Substitutions in a nanobody designed against ribosomal protein uS17

The starting design is a 118-residue nanobody modelled against the strands and adjoining loops of uS17, a protein of the bacterial small ribosomal subunit. All structures and binding outcomes here come from computation, and none has been measured.

Target sequence: MAELQKDTSAATRGENLQRHSRKTRVGMVVSDKMQKTVVVSIERRVQHPVYGKMVRRTKKLKAHDEQNEAKTGDTVRIMETRPLSKDKRWRVVEIIERAR

Starting design: QVQLQESGGGLVQAGGSLRLSCAGSGRTLLITITAWFRQAPGKEREFVSSIESDDGSTVYRDSVKGRFTIARDNAANAVYLQMNSLKPEDTAVYYCAALLFGEEGLYWGQGTQVTVSS

A model of the two together, with the target as the first chain:
């Protein structure tokens, strides 16, 4: 019962509070070896710590994939969500292009 | 936009080697990941390997790990797939694809045929 309240009220309320600030990213799935979790490679622009110029850097993010639908090679959109585990703060919301 | 052209396919006997090339033109500086896919007749296209433009990180499907090597040559604006210890099951059309920064879809080459005879 407490989990149901958390799942329905807290999750819904948190989603509503973050609706206009939720970040989405597009990237390629580079690992699908875990249950309900994919690793997605995302490029971002960051300031180089020594030279100060803007450079492109990749980052690998764990994203939740409830149905195990995304496979390595797929292009996916992921959306920021509440922490689902220590390192998982994203979920797959769309498979933009299936590799298969 | 980019254009990708694969080359290097052909007929080879089992145990042999081939090197595929993916030559890029256009806005190739926007490429974030270049990947190889393959499709055998009557089967779904499958991921083979990828390389990230930023740090050179590579990914391989399990069945080719240790046999295939992906590498990038920035001077030639090309990505290569070195295929060693080829098996008949590697027979497929091989496609190069690229994901560009800021875009949501892949750019695809036209494919190159690899045929491995027993």
């Amino acid at each position: 019962m407490a989990e149901l309240q958390k799942d329905t009220s807290a999750a819904t309320r948190g989603e509503n509070l973050q609706r206009h600030s939720r970040k989405t990213r597009v990237g390629m799935v580079v690992s699908d070896k875990m249950q309900k979790t994919v690793v997605v490679s995302i490029e971002r622009r960051v300031q180089h710590p020594v030279y100060g110029k803007m450079v492109r850097r990749t980052k690998k993010l764990k994203a939740h994939d409830e149905q195990n639908e995304a496979k390595t090679g797929d292009t996916v959109r992921i959306m920021e969500t509440r922490p689902l585990s220590k390192d998982k703060r994203w979920r797959v919301v769309e498979i933009i292009e299936r590799a298969r | 936009q980019v254009q990708l052209q694969e080359s290097g396919g052909g007929l080879v006997q089992a145990g042999g080697s081939l090197r595929l090339s993916c030559a890029g033109s256009g806005r190739t500086l926007l490429i974030t990941i270049t990947a190889w896919f393959r499709q055998a007749p009557g089967k779904e296209r499958e991921f083979v390997s990828s390389i990230e433009s930023d740090d050179g990180s590579t990914v391989y499907r399990d069945s080719v790990k240790g046999r295939f090597t992906i590498a990038r040559d920035n001077a030639a604006n090309a990505v290569y797939l070195q295929m060693n210890s080829l098996k008949p099951e590697d027979t497929a059309v091989y496609y190069c694809a690229a994901l560009l920064f800021g875009e949501e879809g892949l750019y695809w080459g036209q494919g190159t045929q690899v045929t491995v005879s027993s």

Numbering is sequential along each chain and follows no antibody scheme. Target residues are always labelled as such, and all others belong to the binder.

All three binding loops meet the target. In CDR1, Ile33 and Ala35 rest on target Met28. In CDR2, Glu52 hydrogen bonds to target Ser41 and forms a salt bridge with target Lys60. CDR3 spans the surface from target Arg45 to target Glu97, and the framework adds contacts through Phe37, Glu44, Phe47 and Trp108. Each step is made from and compared with the reference, the best design so far.

Step 1 changes Phe101 to Asp in CDR3, where the ring lies against target Glu43 and Arg45. The variant is predicted to bind far worse and has no reliable pose. The likely causes are lost packing and a negative charge beside target Glu43.

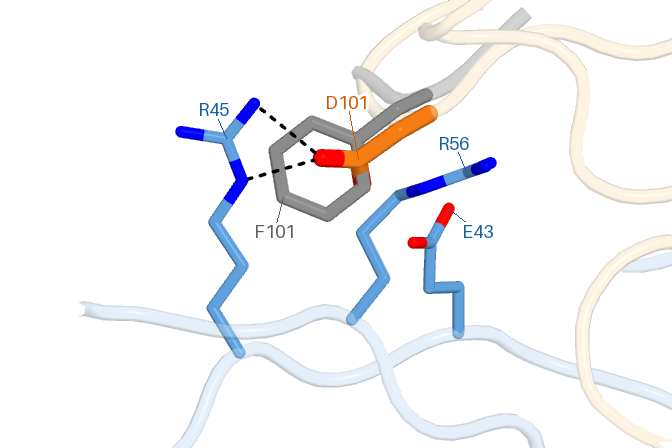
Phe101 to Asp near target Glu43, Arg45 and Arg56, with the old side chain gray, the new one orange and target residues blue. Only one of the repeated predictions is pictured each time, with dashes for its possible hydrogen bonds; some don't hold up in repeat predictions, and the text doesn't count them.

Step 2 changes Thr32 to Asp, at a CDR1 position that also touches target Glu43. Predicted affinity is far lower, and the binder cannot be placed with confidence. Repulsion between the carboxylates is a plausible reason.

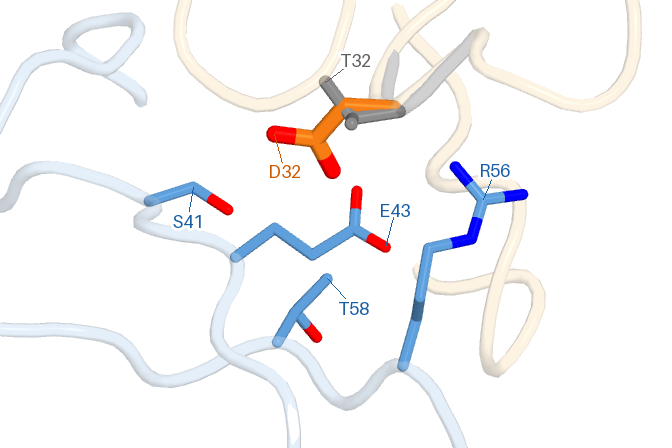
Thr32 to Asp, overlaid on the earlier pose, with target Ser41, Glu43, Arg56 and Thr58.

Step 3 combines Ile31 to Val in CDR1 with Leu99 to Ser in CDR3. Ile31 grazes target Arg56, while Leu99 covers target Gly27. The pair greatly underperforms in silico, leaving the binding mode uncertain. Serine may be too small and polar to cover the surface over a glycine, but the substitutions are not tested separately.

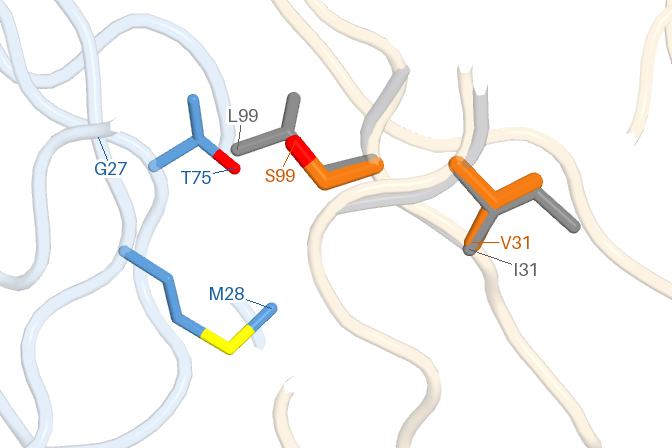
Leu99 to Ser and Ile31 to Val, overlaid on the earlier pose, with target Gly27, Met28 and Thr75.

Step 4 changes Ser50 to Ile in CDR2, where serine makes no consistent target contact. The variant is predicted to bind better and becomes the reference. Ile50 reaches target Met28 and Val30, although Phe47 loses contact with target Gly73. The branched nonpolar side chain probably helps bury this hydrophobic patch.

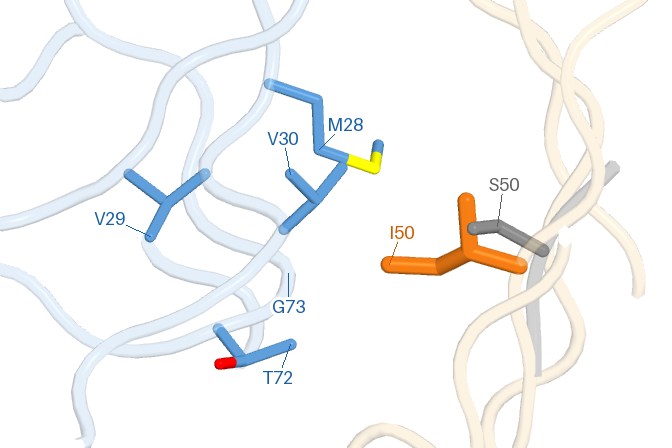
Ser50 to Ile with target Met28, Val29, Val30, Thr72 and Gly73.

Step 5 changes Asp54 to Gly in CDR2. The aspartate lies against target Arg57 and Thr58 and hydrogen bonds to the latter's backbone and side chain. Predicted affinity is higher, and Gly54 joins Ile50 in the reference. Glycine only brushes target Thr58, so the contacts do not explain the gain, though the loop may be less strained.

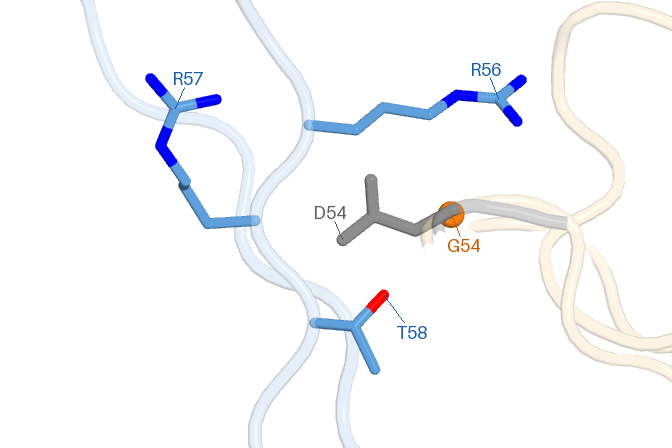
Asp54 to Gly with target Arg56, Arg57 and Thr58.

Step 6 applies Thr32 to Asp to this reference, in which threonine still contacts target Glu43. The substitution is again expected to reduce affinity sharply, and no dependable pose emerges. The CDR2 changes apparently do not offset the proposed repulsion.

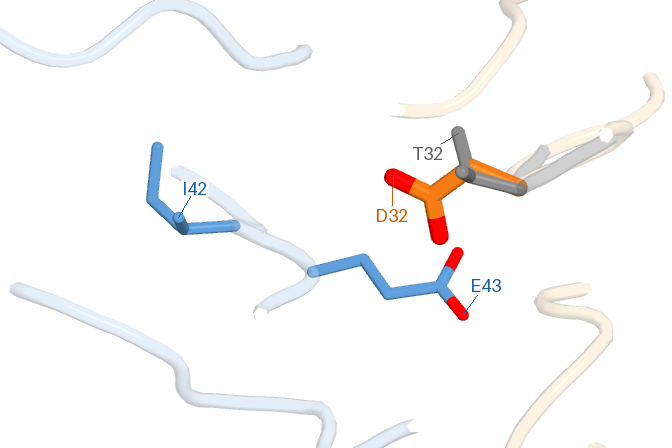
Thr32 to Asp, overlaid on the earlier pose, with target Ile42 and Glu43.

Step 7 combines Thr32 to Asp with Phe101 to Asp. Both original residues touch target Glu43, and Phe101 also meets target Arg44 and Arg45. The variant is predicted to bind far worse, with no settled placement, as for each substitution alone.

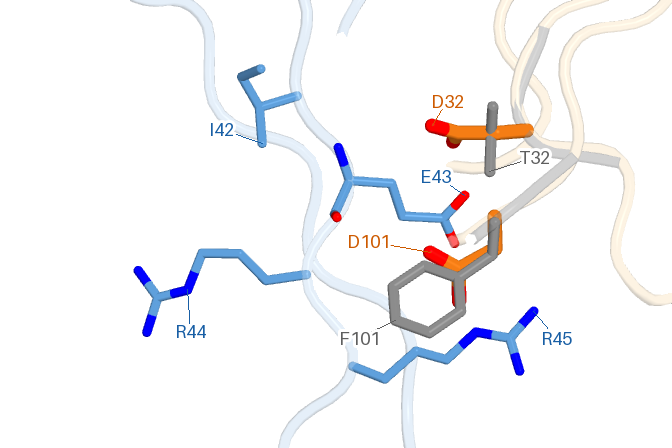
Phe101 to Asp and Thr32 to Asp, overlaid on the earlier pose, with target Glu43, Arg44 and Arg45.

Step 8 changes Ile31 to Gln, at the fringe of target Arg56. Predicted affinity is about the same, and the reference stands. Gln31 packs more fully against that arginine, Ile33 gains target Ser41 and Leu99 gains target Thr75. Losses may cancel these gains: the Leu29 backbone bond to target Arg56, the Thr32 contact with target Glu43 and the Asp55 salt bridge to target Lys60 all disappear.

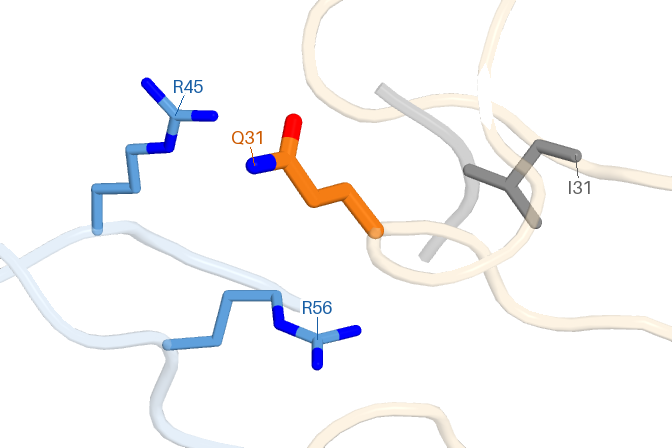
Ile31 to Gln, with the old binder overlaid on the new pose, near target Arg45 and Arg56.

Step 9 pairs Asp55 to Thr in CDR2 with Phe101 to Tyr. Asp55 touches target Thr58 and pairs with target Lys60, while Phe101 lies along target Glu43, Arg44 and Arg45. The variant far outperforms the reference in silico, and both substitutions are carried forward. Both new residues keep the old packing, but the salt bridge is lost. Glu52 gains packing against target Ser41, and the Leu29 backbone bond moves from target Arg56 to target Arg45. A tyrosine hydroxyl may suit these polar surroundings, but this step cannot divide the credit.

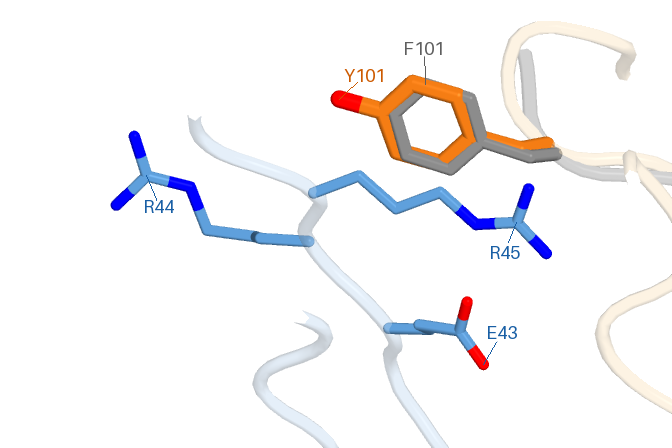
Phe101 to Tyr with target Glu43, Arg44 and Arg45.

Step 10 combines Thr32 to Asp with Tyr101 to Phe, both at positions contacting target Glu43. Predicted affinity is far lower, and the pose is unresolved. Asp32 is the likelier cause, given its earlier effect alone.

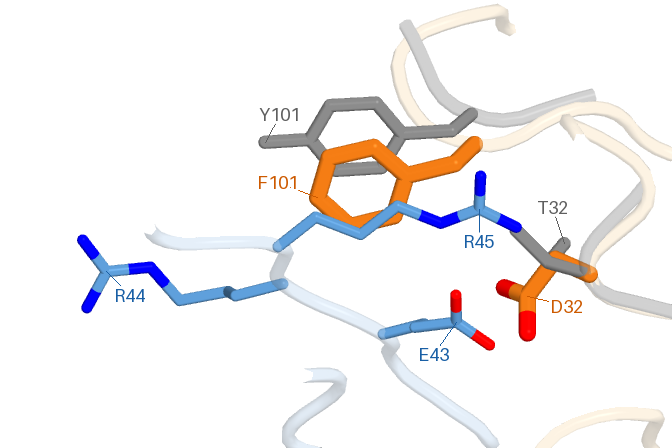
Tyr101 to Phe and Thr32 to Asp, overlaid on the earlier pose, with target Glu43, Arg44 and Arg45.

Step 11 changes Tyr101 to Leu, replacing the ring that lies along target Glu43, Arg44 and Arg45. The variant performs about equally in silico, and Tyr101 stays. Leucine touches the same residues, while the Leu29 backbone bond returns to target Arg56. The position seems to need uncharged bulk against these long side chains more than a ring or hydroxyl.

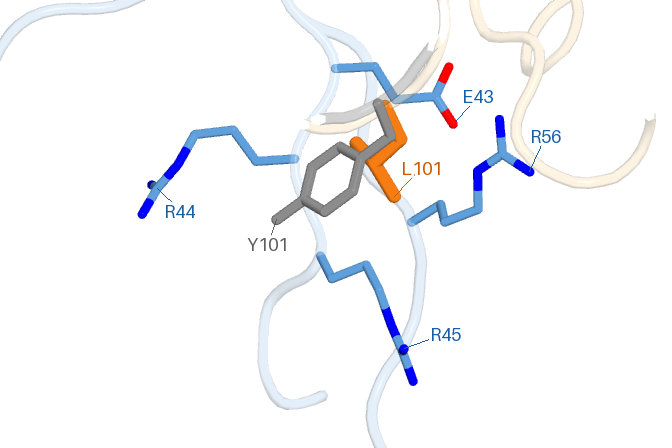
Tyr101 to Leu with target Glu43, Arg44, Arg45 and Arg56.

Step 12 changes Leu29 to Ser in CDR1, where the backbone hydrogen bonds to target Arg45. Predicted affinity is essentially unchanged, and the reference is kept. Ser29 makes the same bond, which presumably depends little on the side chain.

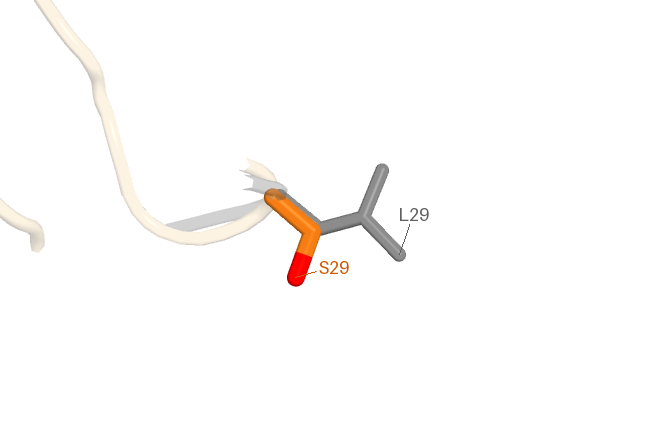
Leu29 to Ser, with no target residue close enough to be drawn.

Step 13 changes Val59 to Pro in CDR2, where valine rests on target Val30. This is expected to reduce affinity greatly. Proline keeps the contact, Glu52 gains target Thr58, and the Leu29 bond shifts to target Arg56. These contacts do not account for the loss, but proline's constrained backbone and missing amide hydrogen may distort the local structure.

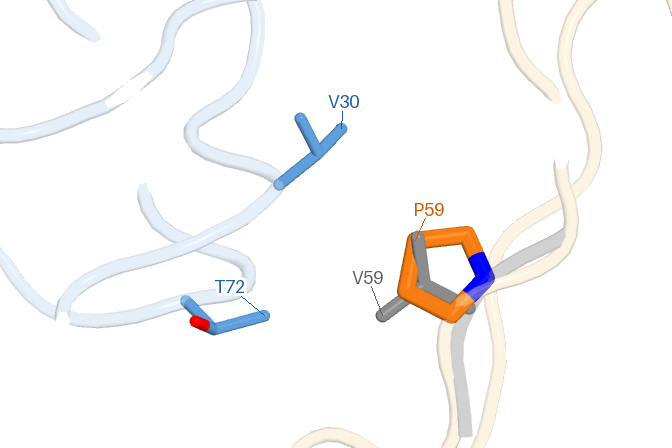
Val59 to Pro with target Val30 and Thr72.

Step 14 combines Leu99 to Asp with Glu104 to Tyr in CDR3. Leu99 covers target Gly27, while Glu104 lies on target Val26 and Ile96 and forms a salt bridge with target Arg77. The variant is predicted to bind far worse and lacks a trustworthy pose. Burying a charge, losing the salt bridge or both could be responsible.

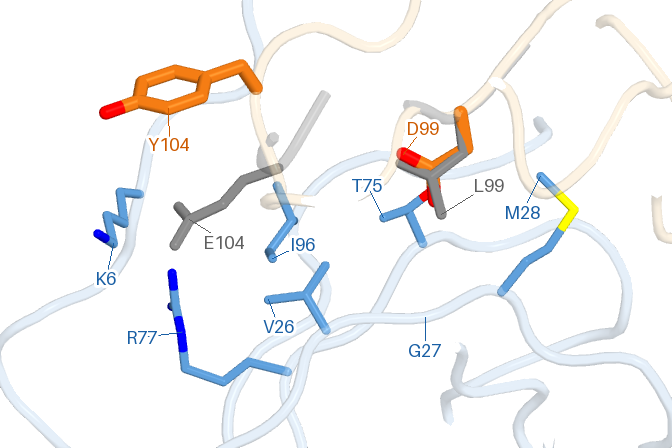
Glu104 to Tyr and Leu99 to Asp, overlaid on the earlier pose, with target Val26, Gly27, Arg77 and Ile96.

Step 15 pairs Thr32 to Tyr with Leu99 to Val, at positions touching target Glu43 and Gly27, respectively. The pair underperforms by a wide margin in silico. Tyr32 meets target Ile42 and Glu43 and hydrogen bonds to the backbone of target Val26, while Val99 contacts target Met28 instead of target Gly27. Glu52 shifts its packing from target Ser41 to target Thr58, Glu44 loses target Arg100, and the Leu29 bond moves to target Arg56. The altered side-chain sizes may together seat the binder less well.

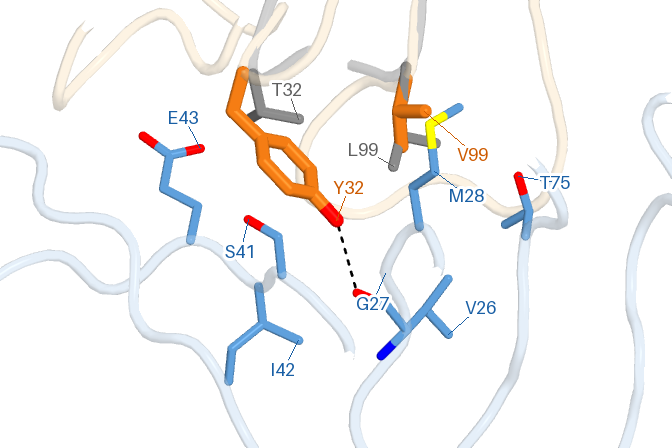
Thr32 to Tyr and Leu99 to Val with target Val26, Gly27, Met28, Ile42 and Glu43.

Step 16 combines Tyr101 to Leu with Gly105 to Glu in CDR3. Tyr101 lies along target Glu43, Arg44 and Arg45, and Gly105 skims target Glu97. Predicted affinity is far lower, with no reliable placement. Because Leu101 alone is tolerated, Glu105 is implicated, perhaps through repulsion from target Glu97 or lost backbone flexibility.

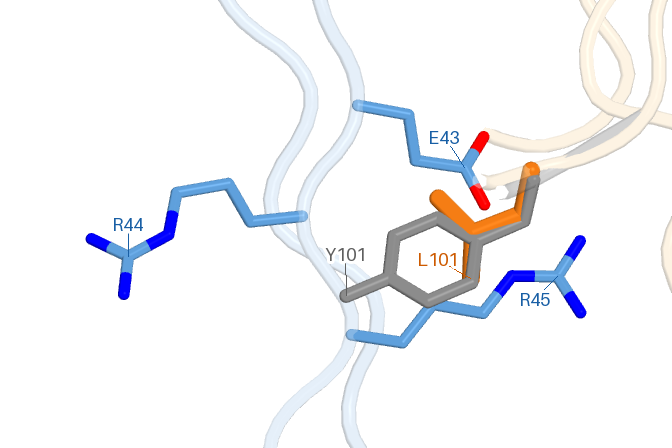
Tyr101 to Leu, overlaid on the earlier pose, with target Glu43, Arg44 and Arg45.

Step 17 pairs Thr32 to Glu with Leu106 to Gln. Thr32 touches target Glu43, while Leu106 in CDR3 lies against target Met28 and Glu97 and bonds to the latter through its own backbone. The variant is predicted to bind much worse, and its pose is uncertain. Charge repulsion and weaker hydrophobic packing are both plausible, but their effects cannot be separated.

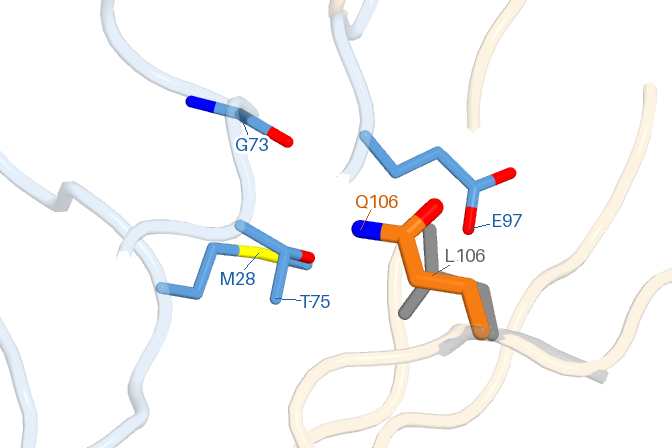
Leu106 to Gln, overlaid on the earlier pose, with target Met28, Gly73, Thr75 and Glu97.

Step 18 changes Thr55 to Asp, restoring the original residue where threonine contacts target Thr58. Predicted affinity is lower. Asp55 regains the salt bridge with target Lys60 but does not pack against target Thr58, and Glu52 loses its packing against target Ser41. This isolates a benefit of Thr55, perhaps because the salt bridge does not repay the cost of stripping water from the charges.

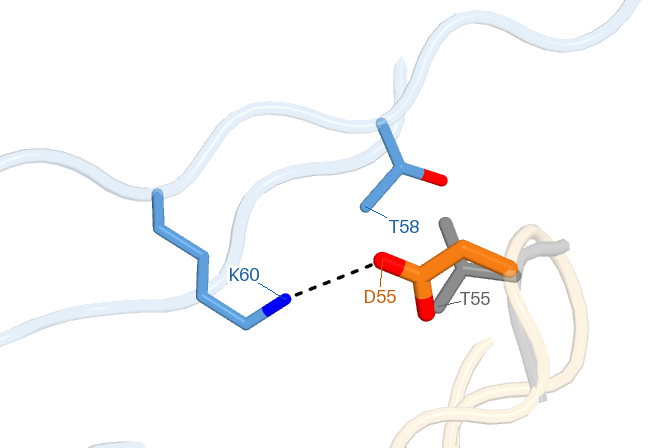
Thr55 to Asp with target Thr58 and Lys60.

Step 19 combines Glu104 to Leu with Gly105 to Arg. Glu104 contacts target Val26, Ile96 and Arg77, and Gly105 lightly touches target Glu97. The pair is expected to reduce affinity greatly. Leu104 keeps the nonpolar contacts but loses the salt bridge to target Arg77, and Arg105 forms none with target Glu97. Either the lost charge pair or the replacement of glycine could explain the result.

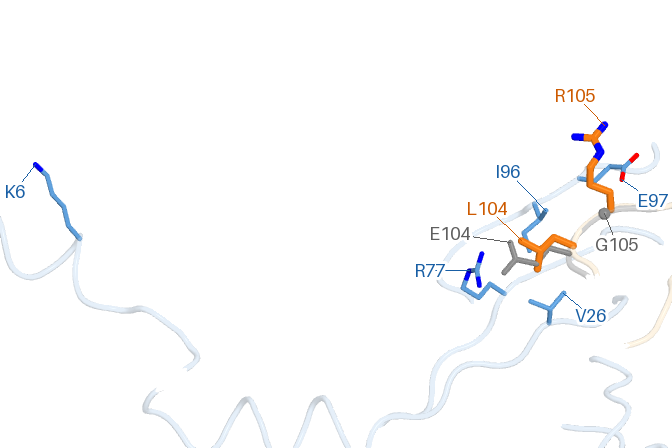
Glu104 to Leu and Gly105 to Arg with target Val26, Arg77, Ile96 and Glu97.

The best design is the reference from step 9, carrying Ser50 to Ile, Asp54 to Gly, Asp55 to Thr and Phe101 to Tyr. It is predicted to bind far better than the starting design, and its interface is modelled with confidence.

Final design: QVQLQESGGGLVQAGGSLRLSCAGSGRTLLITITAWFRQAPGKEREFVSIIESGTGSTVYRDSVKGRFTIARDNAANAVYLQMNSLKPEDTAVYYCAALLYGEEGLYWGQGTQVTVSS

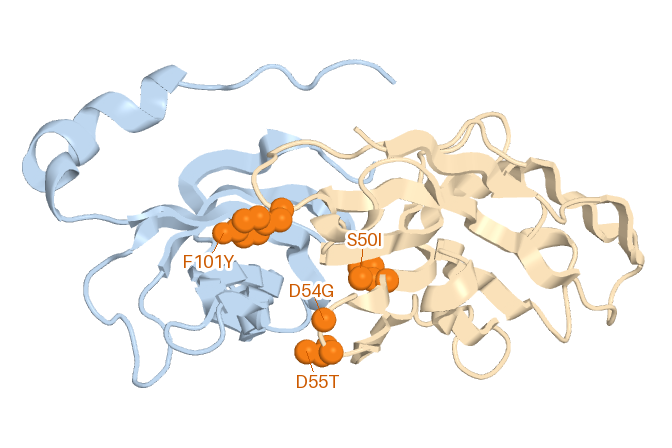
The final complex, with the target pale blue, the binder pale orange and side chains that differ from the start as orange spheres.

The predictions favor nonpolar cover over target Gly27, Met28 and Val30, supplied by Ile33, Ala35, Ile50, Val59, Leu99 and Leu106. Around this patch, Glu52 pairs with target Lys60, Glu104 pairs with target Arg77 and Trp108 hydrogen bonds to target Glu97, although none of these is tested alone. The predictions also favor glycine at binder position 54, threonine over aspartate at 55, and a bulky uncharged residue such as tyrosine or leucine at 101. Binder positions 29 and 31 tolerate the polar residues tried.

The clearest features to avoid are aspartate at binder positions 32 and 101, beside target Glu43, and proline at 59. Paired substitutions also argue, less directly, for keeping Leu99, Glu104, Gly105 and Leu106. Although this site is rich in arginine and lysine, the predictions favor close packing and a few well-placed acidic residues over added negative charge.